The target is a bacterial aspartyl protease.

Target sequence: MDDVGLLRTTIEVQNWELRGPRRELREALVDTGSEYTWIPRRVLEELEIVAQRLQSFEVADGRHIERHIGYALIRVAGMEAPDLVVFAEPGDMTLLGAHSLEGLNLKLDPIRRELIPAGPVITASA

Starting minibinder: SEERRRLAARVRELLRQFAELAERSPEAAQYFQIARNQFRRSNGDIELYRILIGFIEHLLEKYSRQ

A model of the two together, with the target as the first chain:
């Protein structure tokens, strides 16, 4: 039973500073349990996205791994914004994480099972 | 730090300017919400503030011409 209960989406990744080509990644897993978006390192390197710092992550089996992070322009569901991305190694998943979803003001449509713009945020105080 | 406060103040000023444009088109309104969310999520990170400033400046330029 593959992908039962999973949501996958297409994302586009681009270098924020240089712009240049976009790379399309089909089947990125929407994973609100992951803070950051994970993109294959080769893709980020081909886009000339610079690794900024090394960060430690805890994976599901309790191990700690280290990966670089950087910044990219992420396009999802017709909207785009810069965000943090993790340089994923071979064997890591391509993930669309919570930081990107919130930053792109996206929500899951539970009926259609797709990402849509969340609309205006209404707050009583700033 | 003084740098963080300066960048946050710049973001707030840019958001204030963009708010006026956001009332004029649904697409601009969507990007206004994106920019606000980006500011909240940046939580004092100096590099994210710098990137966000550039992003909002780009949005202001784009939607001021329309």
């Amino acid at each position: 039973m593959d992908d039962v209960g999973l949501l996958r989406t297409t994302i586009e990744v681009q270098n924020w500073e240089l712009r240049g080509p976009r790379r399309e990644l089909r089947e990125a897993l929407v994973d609100t349990g992951s803070e950051y978006t994970w993109i294959p390192r080769r893709v980020l390197e081909e886009l000339e996205i610079v690794a900024q710092r090394l960060q430690s992550f805890e994976v599901a089996d309790g191990r700690h791994i280290e990966r670089h992070i950087g910044y990219a322009l992420i396009r999802v569901a017709g909207m785009e914004a810069p965000d943090l991305v993790v340089f994923a190694e071979p064997g890591d998943m391509t993930l669309l994480g919570a930081h990107s979803l919130e930053g792109l003001n996206l929500k899951l449509d539970p009926i259609r099972r797709e990402l849509i713009p969340a609309g205006p945020v209404i707050t009583a105080s700033a | 730090s003084e740098e963080r406060r300066r960048l946050a103040a710049r973001v707030r000023e840019l958001l204030r300017q963009f708010a006026e444009l956001a009332e004029r088109s649904p697409e601009a309104a969507q990007y206004f919400q994106i920019a606000r969310n980006q500011f909240r999520r940046s939580n004092g990170d100096i590099e994210l503030y710098r990137i966000l400033i550039g992003f909002i400046e780009h949005l202001l330029e784009k939607y001021s011409r329309q």

All structures and outcomes here are computed predictions, untested by experiment.

What happens when Leu48Trp and Phe55Met are combined in binder helix 3, where Leu48 rests on the target's Tyr71 and Phe55 on its Trp16, Ala81 and Pro82?

Result: Predicted binding is essentially unchanged, so the starting design remains the parent sequence, on which the next mutant is built. Trp48 adds contacts with target Pro82 and Asp83, while Met55 keeps only Pro82. The two effects may cancel.

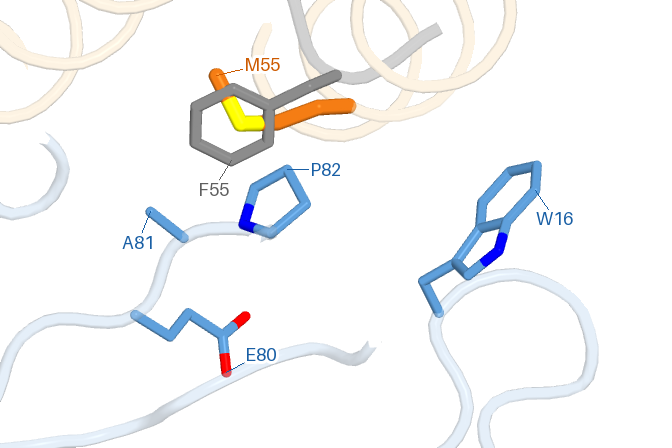
Phe55Met, with the old side chain gray, the new one orange, and target Trp16, Glu80, Ala81 and Pro82 blue. Throughout, dashed lines are the polar contacts of just the one model drawn; only those that persist from model to model count as bonds in the text.

What does Pro26Arg do at a helix 2 position with no stable target contact?

Result: It brings a predicted gain and enters the parent sequence. Arg26 makes no lasting contact either, so the effect is probably indirect. Binder Arg41 gains a hydrogen bond to the backbone of target His99, while Phe55 leaves target Trp16.

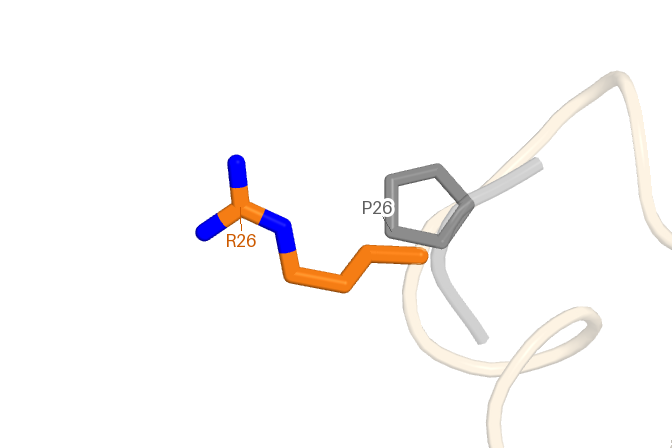
Pro26Arg, with no target residue near enough to draw.

How does Arg36Lys fare in helix 2, where the arginine only grazes target Thr123?

Result: Predicted binding is reduced. The lysine brushes target Val121 and Thr123, and such faint contacts do not explain the loss.

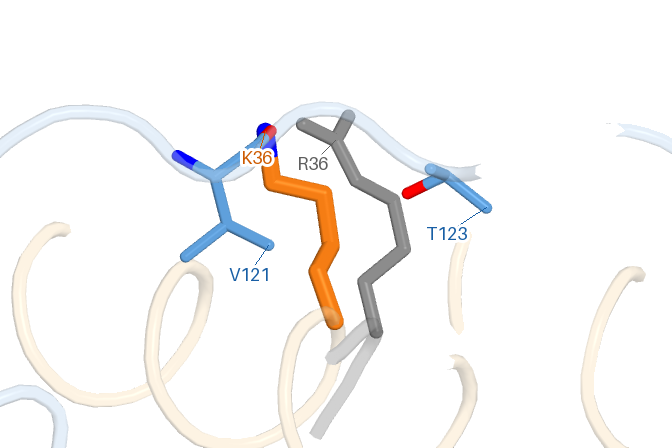
Arg36Lys beside target Val121 and Thr123.

What about Leu48Met, at the helix 3 position lying against target Tyr71?

Result: The mutation is predicted to be beneficial and is kept. Met48 still meets Tyr71, and binder Gln33 loses its hydrogen bond to the backbone of target Val121. The flexible methionine may fit the ring better, though the contacts show no clear cause.

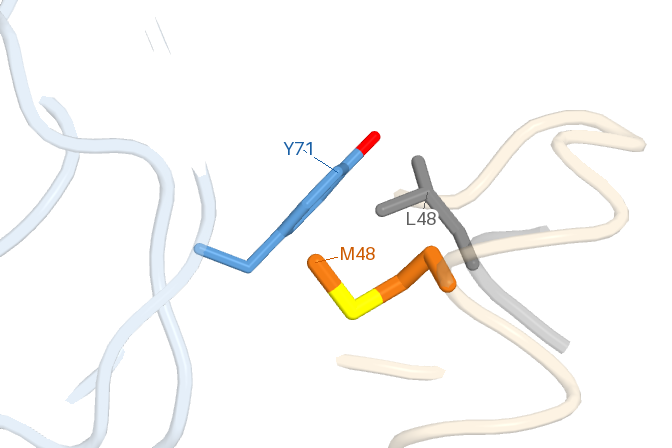
Leu48Met beside target Tyr71.

Does Arg40Lys matter, given that this helix 2 arginine has no steady partner on the target?

Result: The mutant shows a predicted loss. Lys40 also lacks a partner, but binder Phe55 and His58 lose contact with target Glu80 and Arg19, respectively, suggesting an indirect effect.

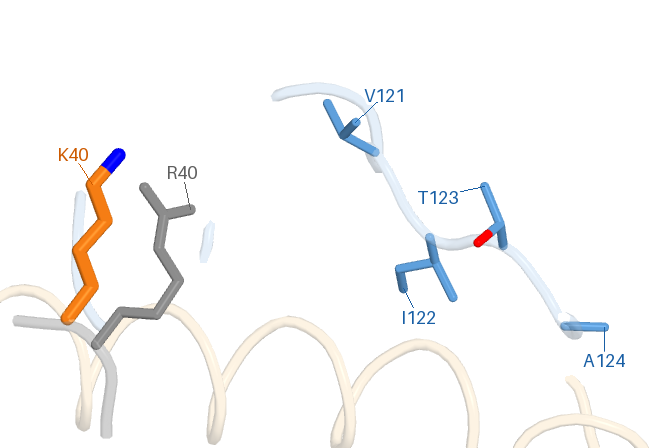
Arg40Lys near target Val121 to Ala124.

And Arg40Pro, at the same position?

Result: This too is predicted to be deleterious. Pro40 has no stable contact, binder Gln33 picks up target Asn105, and Arg41 loses its bond to the target's His99 backbone. Proline may disturb the helix, although the lysine result suggests that arginine itself contributes something.

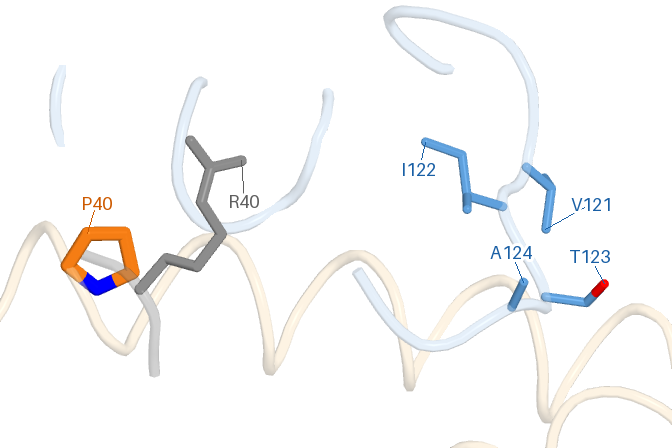
Arg40Pro near target Val121 to Ala124.

What comes of Glu23Lys, a charge reversal at a helix 1 site without lasting target contact?

Result: It is predicted to be neutral, and the parent sequence stays as it is. Lys23 does not engage the target either, which probably explains the indifference.

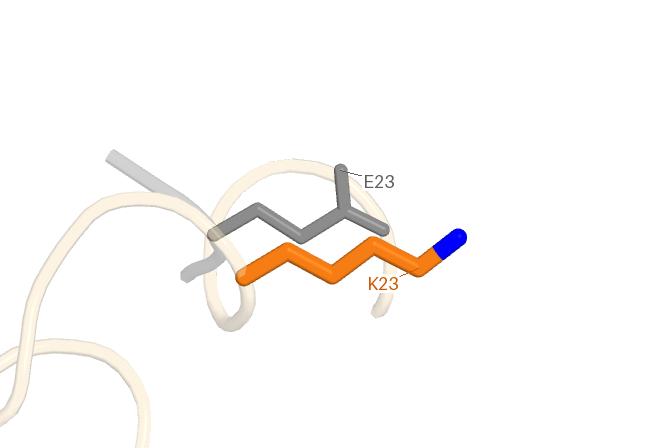
Glu23Lys, with no target residue near enough to draw.

How does the interface respond to Ile51Phe in helix 3, where isoleucine sits against target Trp16, Tyr71 and Pro82?

Result: There is a large predicted loss. The ring keeps those partners and adds target Ala72, but binder His58 parts from target Arg19. Phenylalanine may be too bulky to let the helix settle.

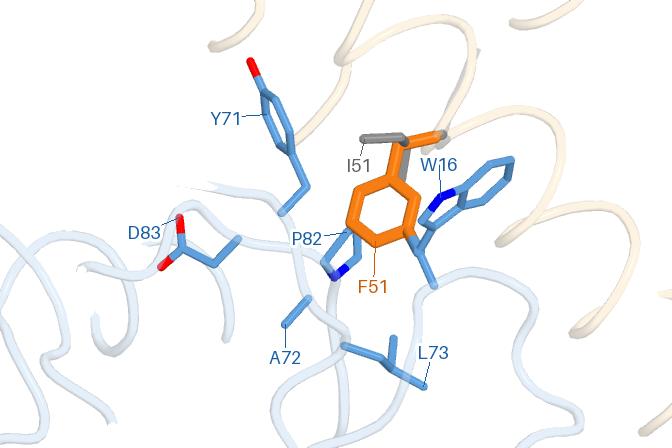
Ile51Phe among target Trp16, Tyr71, Ala72 and Pro82.

What does Phe55Trp do in helix 3, where phenylalanine now covers target Leu73, Glu80, Ala81 and Pro82?

Result: Predicted binding is about the same, and Phe55 stays. Tryptophan covers the same residues, though binder His58 loses target Arg19. This patch appears to have room for either ring.

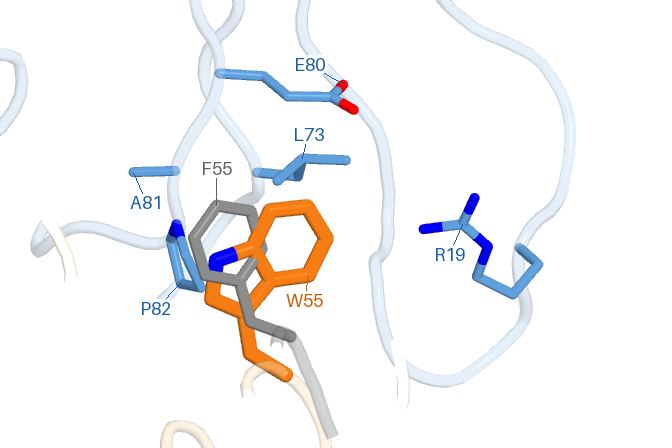
Phe55Trp with target Arg19, Leu73, Glu80, Ala81 and Pro82.

Tyr31 in binder helix 2 lies against target Met79 and Glu80 and hydrogen-bonds to the Glu80 backbone, so what follows from Tyr31Arg?

Result: Predicted binding is greatly reduced. Arg31 still touches Met79 but leaves Glu80, bonding to the backbone of target Gly78 instead. Tyrosine probably suits this strand by combining a flat packing surface with a well-placed hydroxyl.

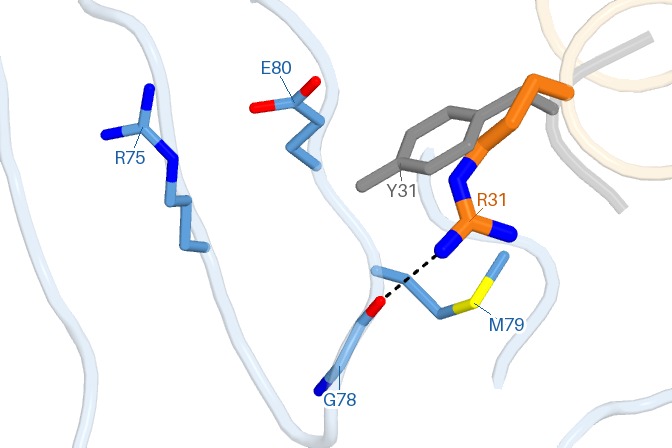
Tyr31Arg with target Arg75, Gly78, Met79 and Glu80.

What if Tyr31Phe, at that same site, is paired with Arg41Lys, replacing a helix 2 arginine that lies against target His99 and Glu102, hydrogen-bonding to the first and forming a salt bridge with the second?

Result: The pair is predicted to be strongly deleterious, and the mutant cannot be reliably placed on the target. Losing the tyrosine hydroxyl, the arginine's branched, charged tip, or both could be responsible.

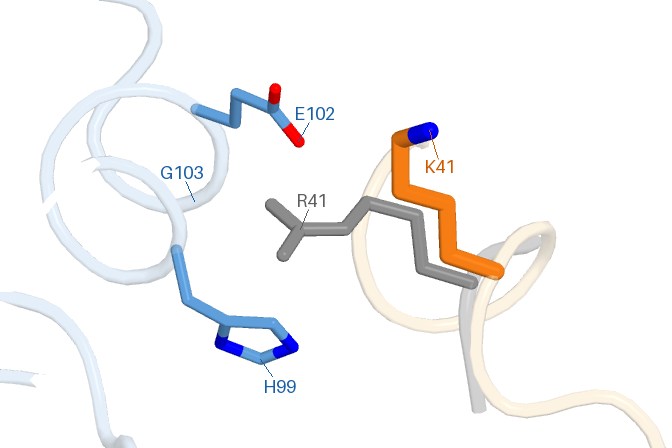
Arg41Lys, with the mutant laid onto the parent's pose, beside target His99, Glu102 and Gly103.

What is the effect of Gln38Met in helix 2, where glutamine hydrogen-bonds to the backbone of target Pro82?

Result: A predicted loss follows. Methionine trades the bond for nonpolar contact with Pro82, and binder Phe55 exchanges target Glu80 for Trp16. A long side chain that cannot make the bond may fit poorly here.

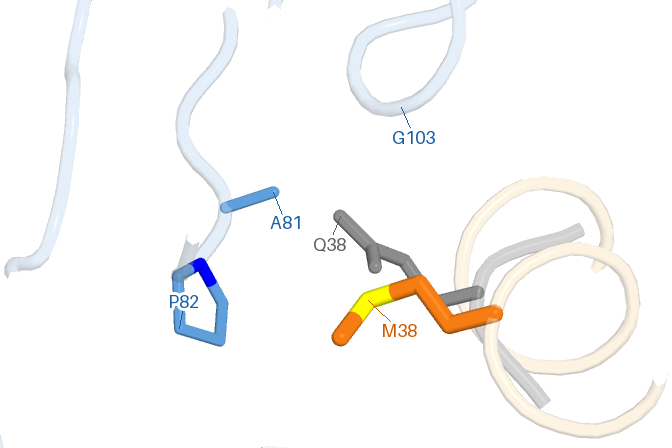
Gln38Met with target Ala81, Pro82 and Gly103.

How does His58Asn fare in helix 3, where histidine leans on target Arg19?

Result: Predicted binding is reduced. Asn58 only skims target Trp16 and Arg19, perhaps because it offers less surface than the ring. Other contacts shift too: binder Arg40 gains a salt bridge to target Glu102, while Arg41 loses its bond to the target's His99 backbone.

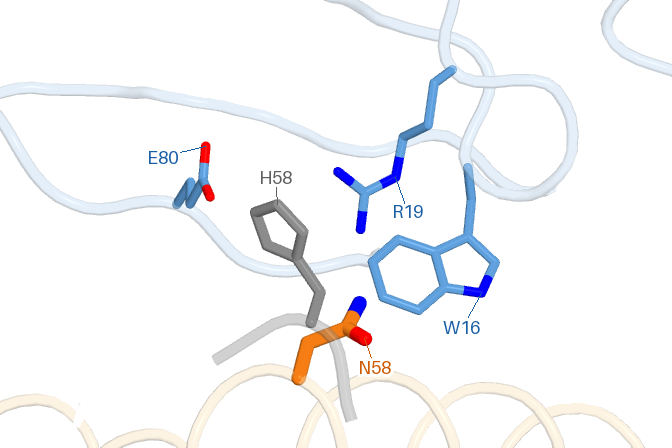
His58Asn with target Trp16, Arg19 and Glu80.

What happens when Gln38Trp replaces the glutamine bonded to the target's Pro82 backbone?

Result: The predicted loss is large. Tryptophan touches target Pro82, Asp83 and His99, but the hydrogen bond is gone and binder Phe55 loses target Glu80. The big ring probably crowds the site.

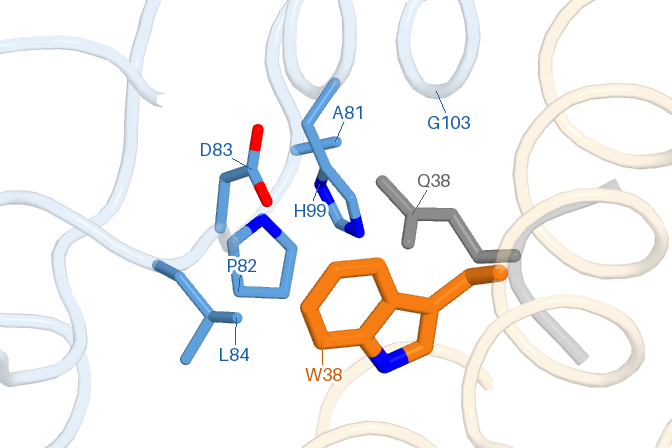
Gln38Trp among target Pro82, Asp83, His99 and their neighbours.

What does Ile34Gln do in helix 2, where isoleucine nestles against target Met79 and Leu104?

Result: Predicted binding is sharply reduced. Gln34 keeps Leu104 and bonds to the target's Glu80 backbone, but leaves Met79, and binder Arg41 loses its hydrogen bonds to target His99. The new polar bond seems a poor trade for hydrophobic packing.

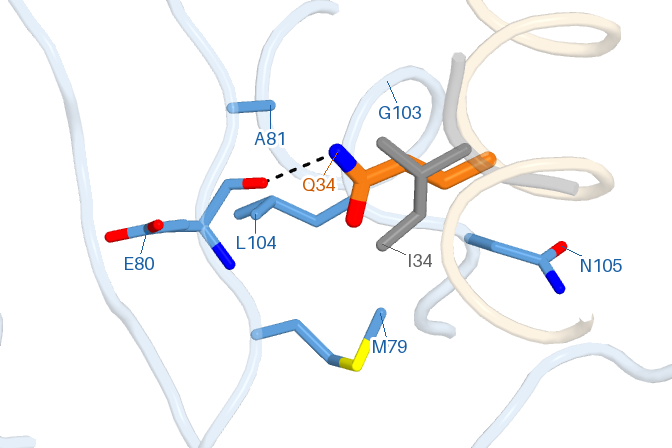
Ile34Gln with target Met79, Glu80, Leu104 and their neighbours.

What if Glu23Lys, at the helix 1 site with no steady contact, is combined with Glu47Ile, replacing a helix 3 glutamate that rests on target Tyr71?

Result: Predicted binding is improved, and both mutations join the parent sequence. Ile47 stays against Tyr71, Lys23 grazes target Ser125, and binder Gln33 gains target Ile122. Since Glu23Lys alone is neutral, Glu47Ile is the likelier cause, plausibly because a nonpolar side chain suits the aromatic ring better than a charged one.

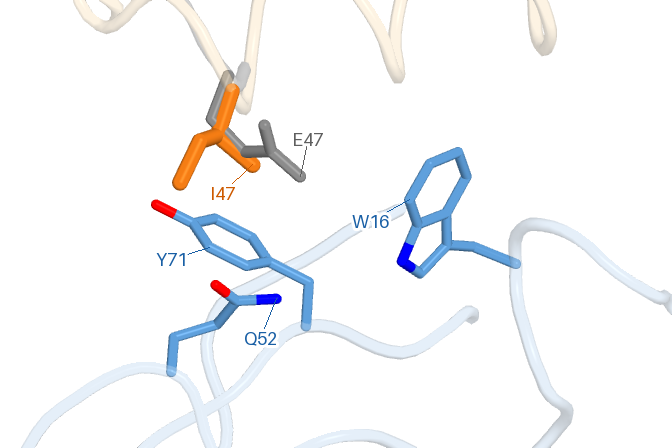
Glu47Ile with target Trp16, Gln52 and Tyr71.

How does Ile51Thr affect the helix 3 position that touches target Trp16, Tyr71 and Pro82?

Result: It is predicted to be highly deleterious. Threonine keeps Trp16 and Pro82 but loses Tyr71, while binder Gln33 and His58 lose target Ile122 and Arg19, respectively. Together with Ile51Phe, this suggests a need for a medium-sized hydrophobic side chain.

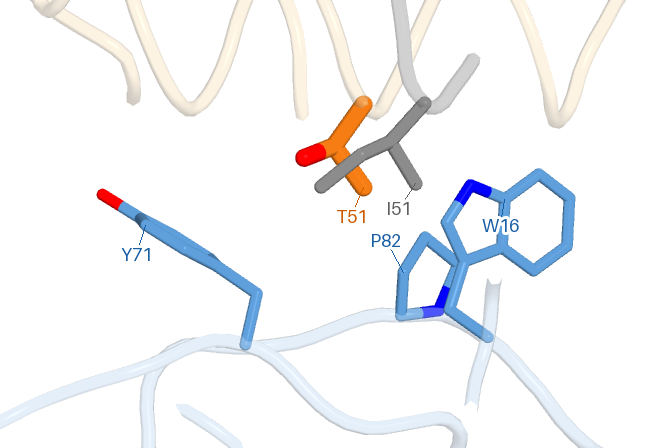
Ile51Thr with target Trp16, Tyr71 and Pro82.

What do Gln38Val and Gly54Asp do together, when the helix 2 glutamine now bonds to the backbones of target Pro82 and Gly103, and the helix 3 glycine has no stable contact?

Result: They give a predicted gain, and both are kept. Val38 sits against Pro82, while Asp54 meets target Trp16 and forms a salt bridge with target Arg19. Binder Ile34 and Asn37 also reach target Ala81 and Gly103, respectively. Compact valine may fit where longer nonpolar residues do not, or the salt bridge may outweigh the lost hydrogen bonds, but neither mutation is tested alone.

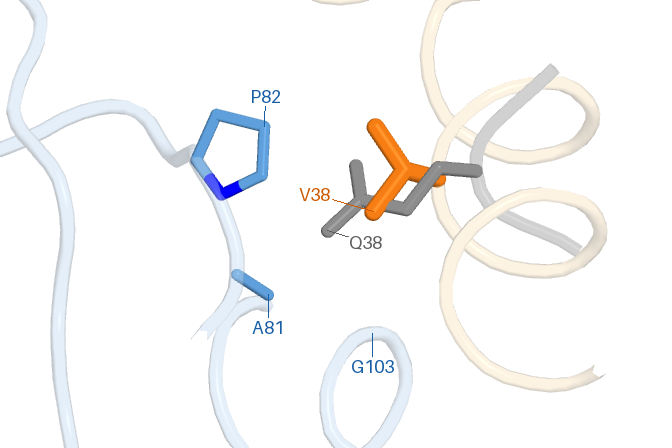
Gln38Val with target Ala81, Pro82 and Gly103.

This last mutant is the best design overall, carrying Glu23Lys, Pro26Arg, Gln38Val, Glu47Ile, Leu48Met and Gly54Asp. Its predicted binding is greatly improved over the start, and its interface is modelled with confidence.

Final sequence: SEERRRLAARVRELLRQFAELAKRSREAAQYFQIARNVFRRSNGDIIMYRILIDFIEHLLEKYSRQ

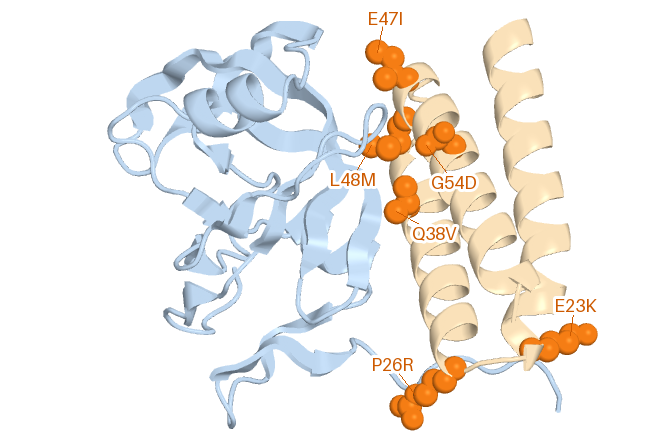
The final complex, with the target pale blue, the binder pale orange, and side chains that differ from the start as orange spheres.

What does this target want from a binder?

The predictions favor a hydrophobic core, supplied by helices 2 and 3, with polar contacts around it. On helix 2 they favor tyrosine at 31 against target Met79 and Glu80, and isoleucine at 34 against target Met79 and Leu104. Arginine at 41 pairs with target Glu102, although its replacement is tested only alongside another mutation.

On helix 3 they favor nonpolar Ile47, Met48 and Ile51 around target Tyr71, with position 51 especially sensitive to substitution. Position 55 accepts either phenylalanine or tryptophan. Histidine at 58 and aspartate at 54 engage target Arg19, with the aspartate favored in combination with a compact valine at 38. Arginines at binder positions 26, 36 and 40 are preferred despite little direct contact.

The predictions disfavor bulky rings at 38 or 51, methionine at 38, polar replacements at 34 or 51, arginine at 31 and asparagine at 58, even where the new side chain reaches more of the target.